The target was a bacterial class I SAM-dependent methyltransferase, a member of a family that transfers methyl groups from S-adenosylmethionine. The binding site, formed largely by helices and loops, mixed charged patches with a glycine-rich turn and exposed hydrophobic side chains.

Target sequence, possibly a single domain of the protein: MHGRLLHLLPPAPARVLDLGAGTGRDAAGLAARGYRVTAVEPVAELREPGRRLHAAAAIDWTDAALPELPGLAGEYDLVLATAVWMHLAPAERARAFARVLELLAPGATLLLTLRHGPVPPGRRMFEVPDQELLDQAAAAGLRPAHRGERADLHGRTGVRWSELGFVRD

Starting design, a 75-residue minibinder: SDAFRRLLNRVEDLRDEVRRAIASGVDLRELLERAEELLSEEEDDYRKLRRRFTERQREEVIAVFIETNEELSNA

Structure prediction before any mutation:
Amino acid sequence: MHGRLLHLLPPAPARVLDLGAGTGRDAAGLAARGYRVTAVEPVAELREPGRRLHAAAAIDWTDAALPELPGLAGEYDLVLATAVWMHLAPAERARAFARVLELLAPGATLLLTLRHGPVPPGRRMFEVPDQELLDQAAAAGLRPAHRGERADLHGRTGVRWSELGFVRD
Amino acid sequence: SDAFRRLLNRVEDLRDEVRRAIASGVDLRELLERAEELLSEEEDDYRKLRRRFTERQREEVIAVFIETNEELSNA
């Protein structure tokens, strides 16, 4: 969980959907801040240890995957897609965006991070230009609320991160 | 295989870096944010590669994920 993005969050106890929660570090941090967190992780080998590691945290763990997110219902005040979008192929990203729109409540925030730079050998990653998300959000009537860029915290040459925030008014 | 060894080595290196940093007591906030982000990237890589791993290989990688998470939680 990135402290510099906290000002973009709705007030707790807002409903948060954490897409690609992994072992649940971000979800646990948000739960500790009083958010109602649904952590979405399709891989049981990550989800099961995450549930145990964070057993004291009030997290609703869900077995679902982008782009379809089957079985998820309701609406969320915050949807997080940190470091997951660049693993989706172009057609998958279009479906994922449409699906995420269905899950945004009125007034909700969508936060994404995108990796830019050389793709490591053997990894399934795509270069996703920020403009793609900006265009999709505009077409859906979402208001851009944040656009930041940072150097890679790992110091890898040529790697940069975009932080994109949108609000459904 | 080669993908398994590369992933395991990266996660083991991350775990060891976290342990050394905690032992040293140096500026933990920046380190913890860096380590959490790196660990999330390795979790993403695991999701894509796991089908190419044997069950024993998956167990080995997951054990290092758990150890690293425990180190971060205790920091």
């Amino acid at each position: 969980m990135h402290g510099r993005l906290l000002h973009l969050l709705p007030p707790a106890p807002a409903r948060v959907l954490d897409l690609g929660a992994g072992t649940g570090r971000d979800a646990a941090g948000l739960a500790a801040r009083g958010y109602r967190v649904t952590a979405v992780e399709p891989v049981a080998e990550l989800r099961e240890p995450g549930r145990r590691l964070h057993a004291a945290a009030a997290i609703d763990w869900t077995d679902a995957a982008l782009p379809e997110l089957p079985g998820l219902a309701g609406e969320y005040d915050l949807v997080l897609a940190t470091a997951v979008w660049m693993h989706l192929a172009p057609a998958e990203r279009a479906r994922a965006f449409a699906r995420v729109l269905e899950l945004l409540a009125p007034g909700a925030t969508l936060l994404l991070t995108l990796r830019h730079g050389p793709v490591p050998p053997g990894r399934r990653m795509f270069e996703v230009p920020d403009q793609e998300l900006l265009d999709q959000a505009a077409a859906a009537g979402l208001r851009p609320a944040h656009r930041g860029e940072r150097a890679d915290l790992h110091g890898r040459t040529g790697v940069r991160w975009s932080e994109l925030g949108f609000v459904r008014d | 295989s080669d993908a398994f060894r590369r992933l395991l080595n990266r996660v083991e290196d991350l775990r060891d870096e976290v342990r050394r940093a905690i032992a040293s007591g140096v500026d933990l906030r920046e380190l913890l944010e860096r380590a959490e982000e790196l660990l999330s990237e390795e979790e993403d890589d695991y999701r894509k590669l796991r089908r190419r791993f044997t069950e024993r290989q998956r167990e080995e990688v997951i054990a290092v994920f758990i150890e690293t998470n425990e180190e971060l939680s205790n920091a």

All structures and binding effects described here were computed, not measured.

The binder's second helix made most of the starting contacts. Its acidic residues faced target Arg25, Arg123, Arg150 and Arg156, while its Glu43 lay against the target's Gly22 and Thr23. The third helix covered target Glu45, Leu46, Pro49 and Leu53. Each variant was built on the running best, initially the starting design, and compared with it.

For p.Arg34Gln/p.Glu41Gln, the predicted binding outlook was negative. Both positions lay in the second helix. Binder Glu41 had formed salt bridges with target Arg123 and Arg156, hydrogen-bonded to His154 and rested on Trp161; the neutral glutamine only leaned against Arg123. Binder Gln34 kept the arginine's contact with target Leu153 and added hydrogen bonds to the backbone there and at Ala151. The weaker anchoring at position 41 may have outweighed that gain, but the two effects could not be separated.

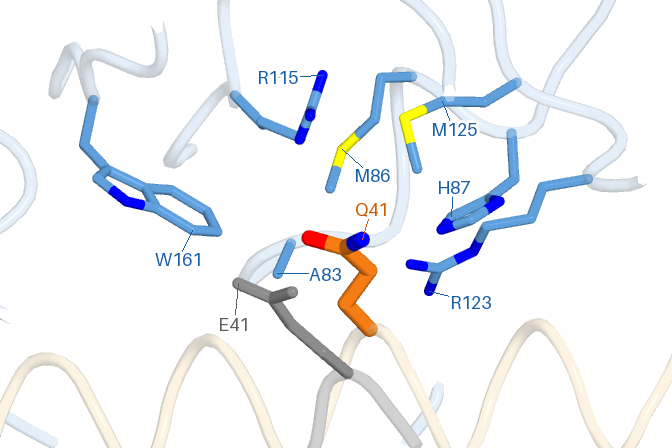
Binder p.Glu41Gln near target Arg115, Arg123, Met125 and Trp161, with the old side chain in gray, the new one in orange and target residues in blue. Dashes in these pictures mark polar contacts in a single prediction; the text counts only contacts that most of the models share.

Predicted binding improved after p.Glu36Asp. This second-helix glutamate had simply lain against target Arg25. Aspartate, one methylene shorter, kept that contact, formed a salt bridge with the arginine and also hydrogen-bonded to it through the backbone. The shorter side chain probably placed its charge more suitably, even though it came near the like-charged target Asp26. This variant became the running best.

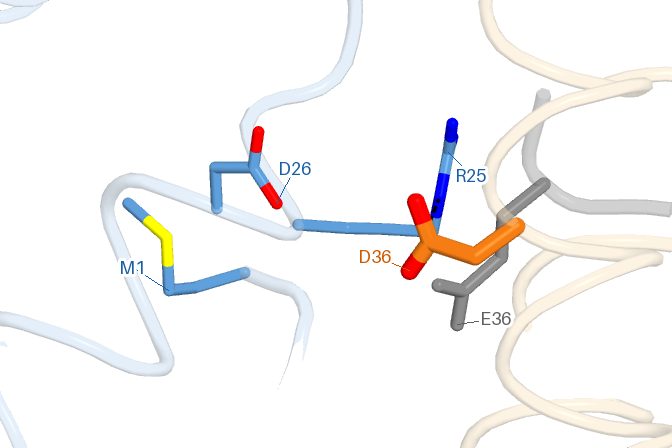
Binder p.Glu36Asp with target Met1, Arg25 and Asp26.

With p.Glu37Lys/p.Arg50Phe on the binder, modelled binding fell sharply. In the running best, binder Glu37 had paired with target Arg4 and hydrogen-bonded to His2; lysine lost these interactions and brought a positive charge up against target Arg150. Further along the second helix, Phe50 still touched target Val43 and Glu45 but could not reproduce the arginine's salt bridge to Glu45. Reversing a charge beside a basic patch was a plausible cause, although either substitution could have contributed.

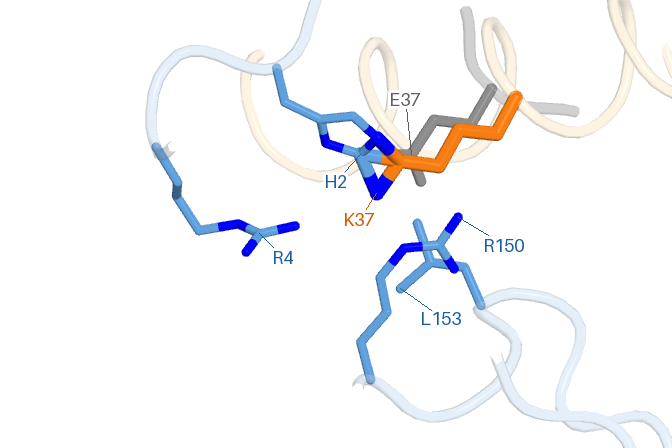
Binder p.Glu37Lys with target His2, Arg4, Arg150 and Leu153.

Taken together, p.Asp36Glu/p.Leu39Phe appeared neutral for predicted binding. The restored binder Glu36 made a salt bridge to target Arg25 this time and extended to Asp26 and Thr82. Binder Phe39, about a helical turn away, lay against Arg25 as leucine had. Either acid could evidently reach the arginine, so the earlier advantage of aspartate may have depended on its neighbors. The running best kept Asp36 and Leu39.

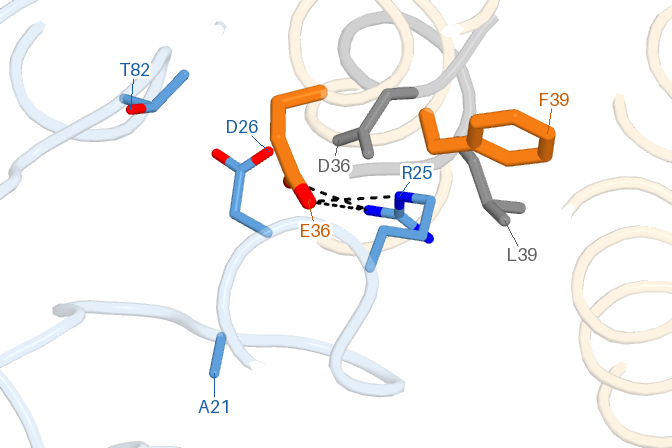
Binder p.Asp36Glu/p.Leu39Phe with target Ala21, Arg25, Asp26 and Thr82, the old binder superimposed on the new pose.

Against the running best, p.Arg34Leu/p.Leu39Gln was predicted to bind far worse. Binder Leu34 settled onto target Leu153, which the arginine had only grazed, and binder Gln39 remained against target Arg25. These contacts did not explain so large a decline. Putting a polar amide in place of leucine may have spoiled the local hydrophobic packing, but neither substitution was tested alone.

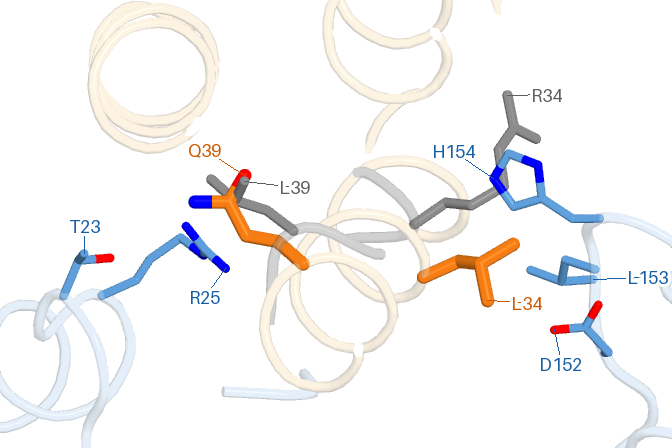
Binder p.Arg34Leu/p.Leu39Gln with target Thr23, Arg25, Asp152, Leu153 and His154.

The computed outlook for p.Leu38Ile/p.Lys48His was positive. Both second-helix residues kept their partners, with binder Ile38 against target Leu153 and His154 and binder His48 against target His87. Elsewhere, binder Glu41 gained contact with target Trp161 and binder Leu49 with target Arg123, while some hydrogen bonds to target Arg25 disappeared. The branched isoleucine and the imidazole ring may have seated the helix a little differently. The pair shared the credit, and both were carried forward.

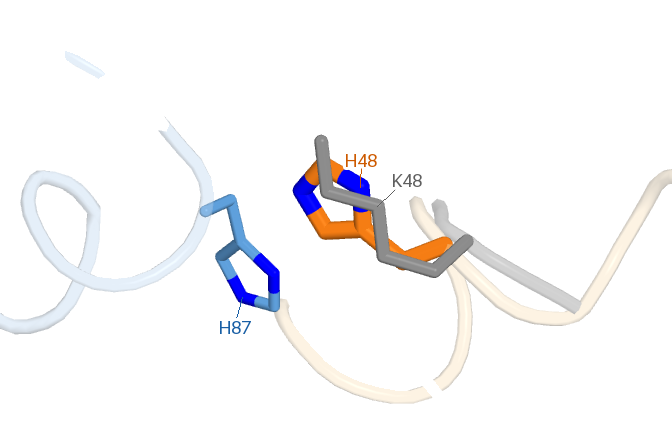
Binder p.Lys48His beside target His87.

Modelled binding remained comparable after p.Arg50Tyr/p.Arg52Ser. Binder Tyr50 stayed on target Val43 but gave up the salt bridge to Glu45. Binder Arg52, late in the second helix, had hydrogen-bonded to the backbone of target Gly122, whereas the short serine made no lasting contact. Neither lost interaction seemed indispensable, although hydrogen bonds regained at target Arg25 may have offset a cost. Neither substitution was kept.

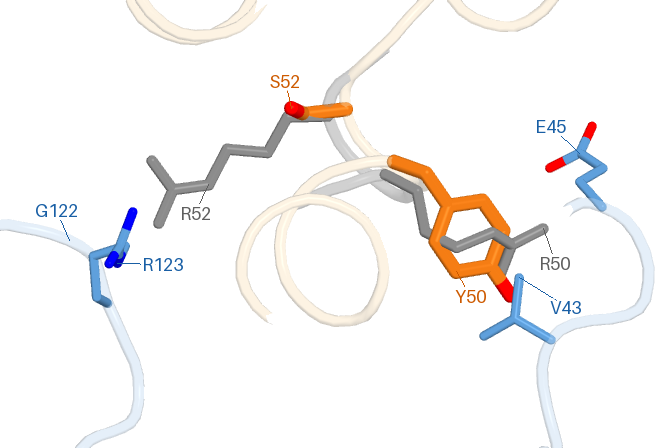
Binder p.Arg50Tyr/p.Arg52Ser with target Val43, Glu45, Gly122 and Arg123.

Placing p.Glu43Leu on the binder sent predicted binding steeply down. In the middle of the second helix, Glu43 had fitted against target Gly22, Thr23 and Leu46 and hydrogen-bonded to Thr23, including its backbone. Leucine retained only the contact with Leu46. Glycine-rich turns often expose backbone NH groups that suit a carboxylate, and a hydrocarbon side chain cannot satisfy them. As a single substitution, this was direct evidence that the predictions depended on position 43.

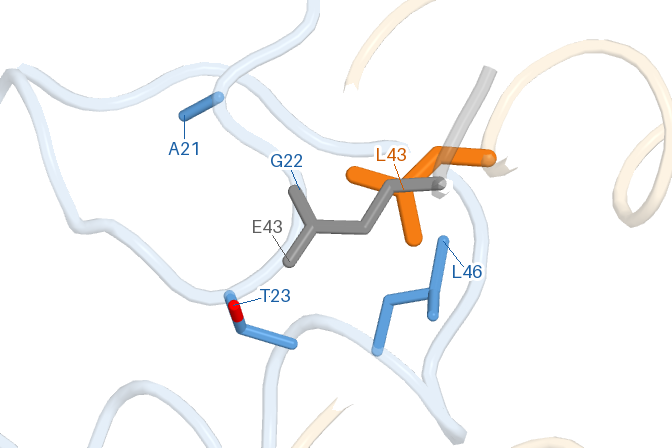
Binder p.Glu43Leu with target Ala21, Gly22, Thr23 and Leu46.

As a pair, p.Leu49Val/p.Arg52Ile appeared to leave computed binding unchanged. Binder Val49 no longer reached target Arg123, and binder Ile52 lost the arginine's hold on target Gly122. Position 52 had now twice given up its contacts without an evident penalty, suggesting that this edge of the interface contributed little. The running best stayed as it was.

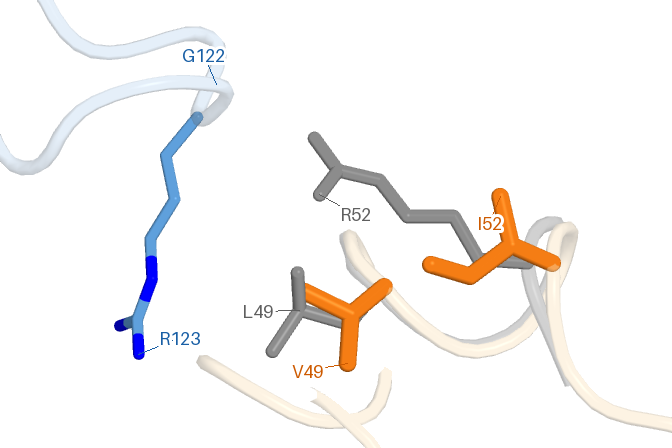
Binder p.Leu49Val/p.Arg52Ile with target Gly122 and Arg123.

Compared with the running best, p.Arg34Lys/p.Ala35Phe was predicted to bind better. Binder Lys34 rested on target Leu153 as arginine had, and Phe35, like the alanine before it, made no persistent contact with the target. A hydrogen bond appeared between binder Ser73, in the third helix, and target Arg25. The contacts at the substituted positions offered no explanation, so the effect may have been indirect, perhaps through the binder's own packing. Both substitutions entered the running best.

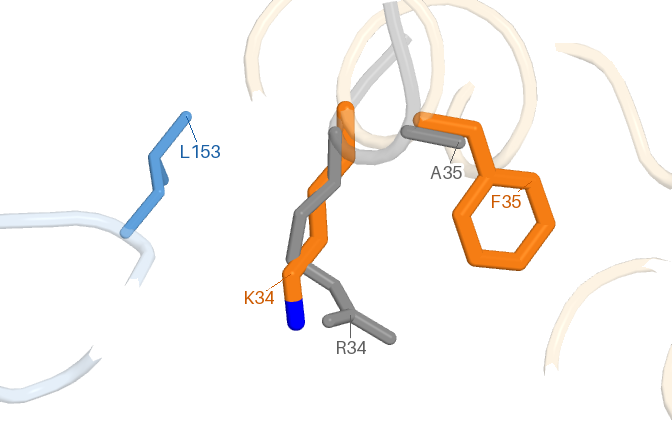
Binder p.Arg34Lys/p.Ala35Phe with target Leu153.

For p.Glu41Trp/p.Glu43Tyr, the modelled outlook was unfavorable. Binder Trp41 spread across target Arg115, Pro120, Arg123, Met125 and Arg156, but lost the glutamate's salt bridges to Arg150 and Arg156 and its hydrogen bond to His154. Binder Tyr43 kept the glutamate's packing and a hydrogen bond to target Thr23, though not the one to its backbone. Broader aromatic contact apparently failed to make up for the polar interactions surrendered.

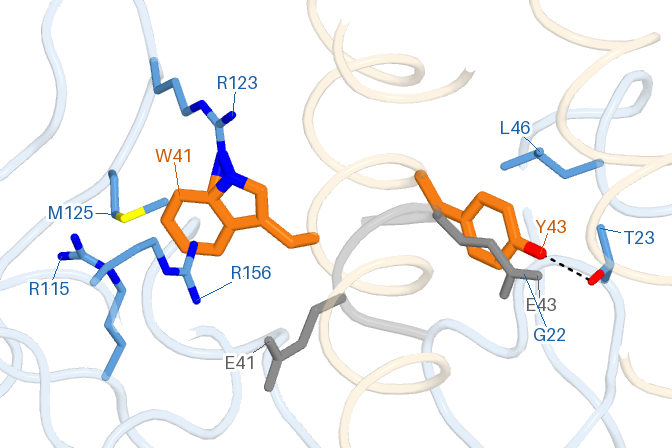
Binder p.Glu41Trp/p.Glu43Tyr with target Gly22, Thr23, Leu46, Arg115, Arg123, Met125 and Arg156.

Predicted binding held about level after p.Glu41Ser. Binder Ser41 exchanged the glutamate's whole network for a hydrogen bond to target Arg156. It also removed a negative charge from beside target Asp152, which may have compensated. The salt bridges at position 41 therefore seemed dispensable, and their loss alone was unlikely to explain the earlier glutamine and tryptophan variants, each of which carried a second substitution. Glu41 was retained.

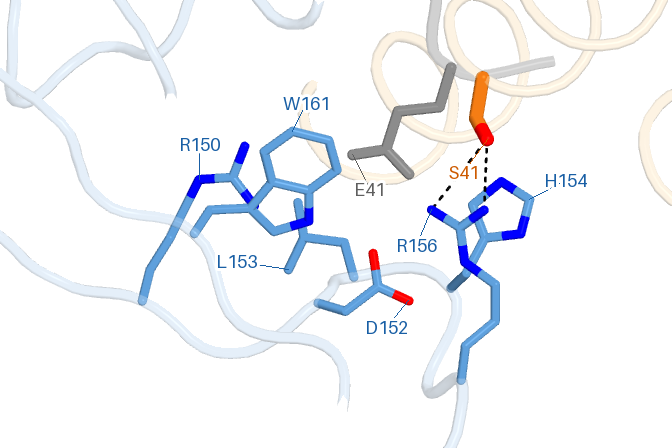
Binder p.Glu41Ser with target Arg150, Asp152, Leu153, His154, Arg156 and Trp161.

With p.Asn69Asp/p.Leu72Met in the binder's third helix, computed binding went down. Asp69 preserved the asparagine's hydrogen bond to target Thr23 and its packing against Arg25 and Leu53, and added a hydrogen bond to His54. Binder Met72 lost the leucine's contact with target Arg25. That loss, or the cost of partly burying a charge beside target Leu53, could have accounted for the decline.

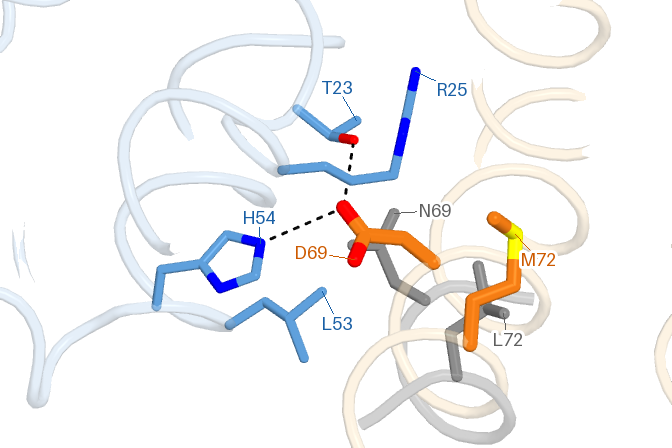
Binder p.Asn69Asp/p.Leu72Met with target Thr23, Arg25, Leu53 and His54.

Taken on its own, p.Asn69Arg appeared to disfavor binding in the model. The arginine still hydrogen-bonded to target Thr23 and touched Leu53, but placed a positive charge next to target Arg25. Nearby, binder Leu39 lost contact with that arginine and binder Glu43 with target Gly22. Repulsion and crowding were both plausible. Together with the aspartate variant, this suggested that a compact, neutral amide suited the position.

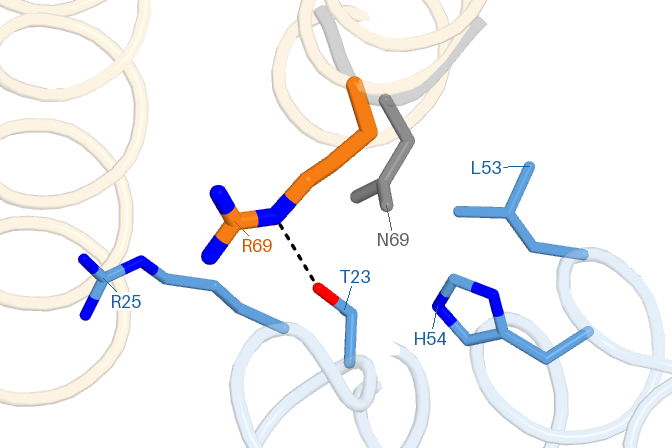
Binder p.Asn69Arg with target Thr23, Arg25, Leu53 and His54.

Relative to the running best, p.Ile38Phe/p.Glu43Met was expected to bind much worse. Binder Phe38 kept the contacts with target Leu153 and His154 and extended to Asp152. Binder Met43 covered target Gly22, Thr23 and Leu46 just as glutamate had, but made no hydrogen bonds there. The phenylalanine may have contributed, yet the pattern at position 43 was consistent: both variants that lost all hydrogen bonding to Thr23 fell heavily, while the tyrosine variant, which kept some, fell less.

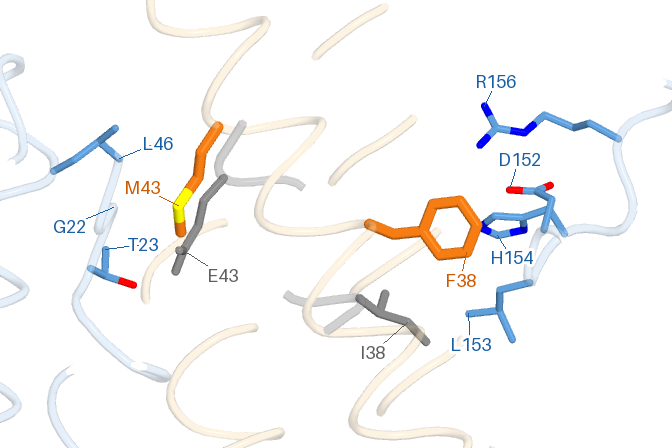
Binder p.Ile38Phe/p.Glu43Met with target Gly22, Thr23, Leu46, Asp152, Leu153, His154 and Arg156.

The predicted outlook for p.Arg50Thr was strongly negative. Binder Arg50 had lain across target Val43 and formed a salt bridge with Glu45, and the short threonine scarcely reached either. Because the tyrosine variant had lost the same salt bridge and held level, enough size to cover Val43 probably mattered more than charge. Threonine's weaker helix propensity may have added to the cost. The phenylalanine variant had also covered Val43, but its decline could have come from the accompanying p.Glu37Lys.

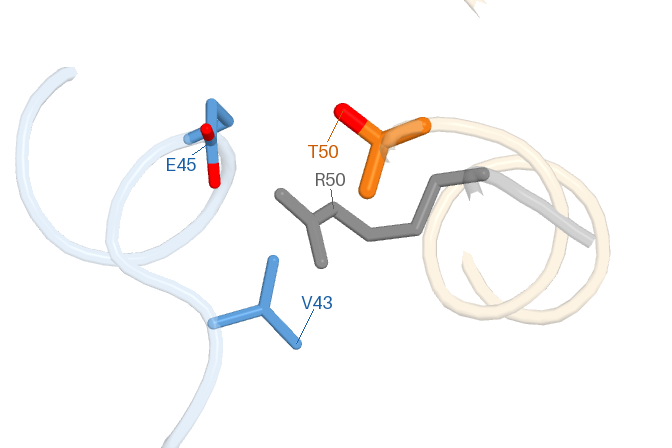
Binder p.Arg50Thr with target Val43 and Glu45.

The best design overall carried p.Arg34Lys/p.Ala35Phe/p.Glu36Asp/p.Leu38Ile/p.Lys48His. It was predicted to bind far better than the starting design, and its interface was modelled with confidence.

Final design: SDAFRRLLNRVEDLRDEVRRAIASGVDLRELLEKFDEILSEEEDDYRHLRRRFTERQREEVIAVFIETNEELSNA

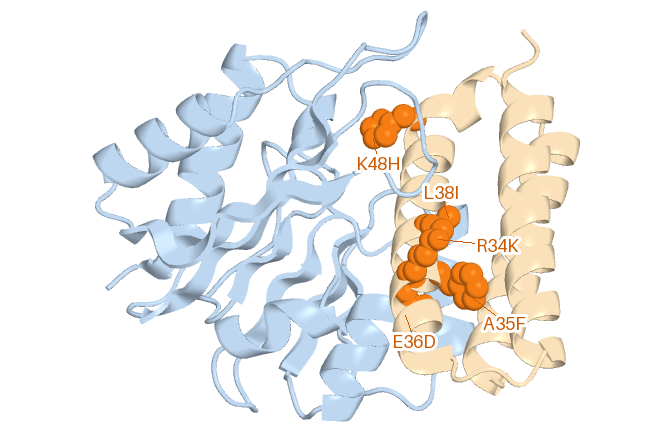
The final complex, with the target in pale blue, the binder in pale orange and the side chains that differ from the start as orange spheres.

For this target, the predictions favored a glutamate at binder position 43, hydrogen-bonded to target Thr23, and a long or bulky side chain at position 50, preferably arginine, over target Val43 and Glu45. They favored aspartate at binder position 36 and neutral asparagine at 69, both beside target Arg25. With less certainty, since the evidence came from paired substitutions, they supported binder Glu37 facing the target's basic patch and hydrophobic residues at binder positions 39 and 72 against target Arg25. Binder Ile38 with His48, and Lys34 with Phe35, were favored as pairs. Binder position 41 accepted glutamate or serine, and positions 49 and 52 appeared tolerant. The changes to avoid in the binder, on these predictions, were a nonpolar side chain at 43, a short one at 50, and a positive charge at 69 or, probably, at 37.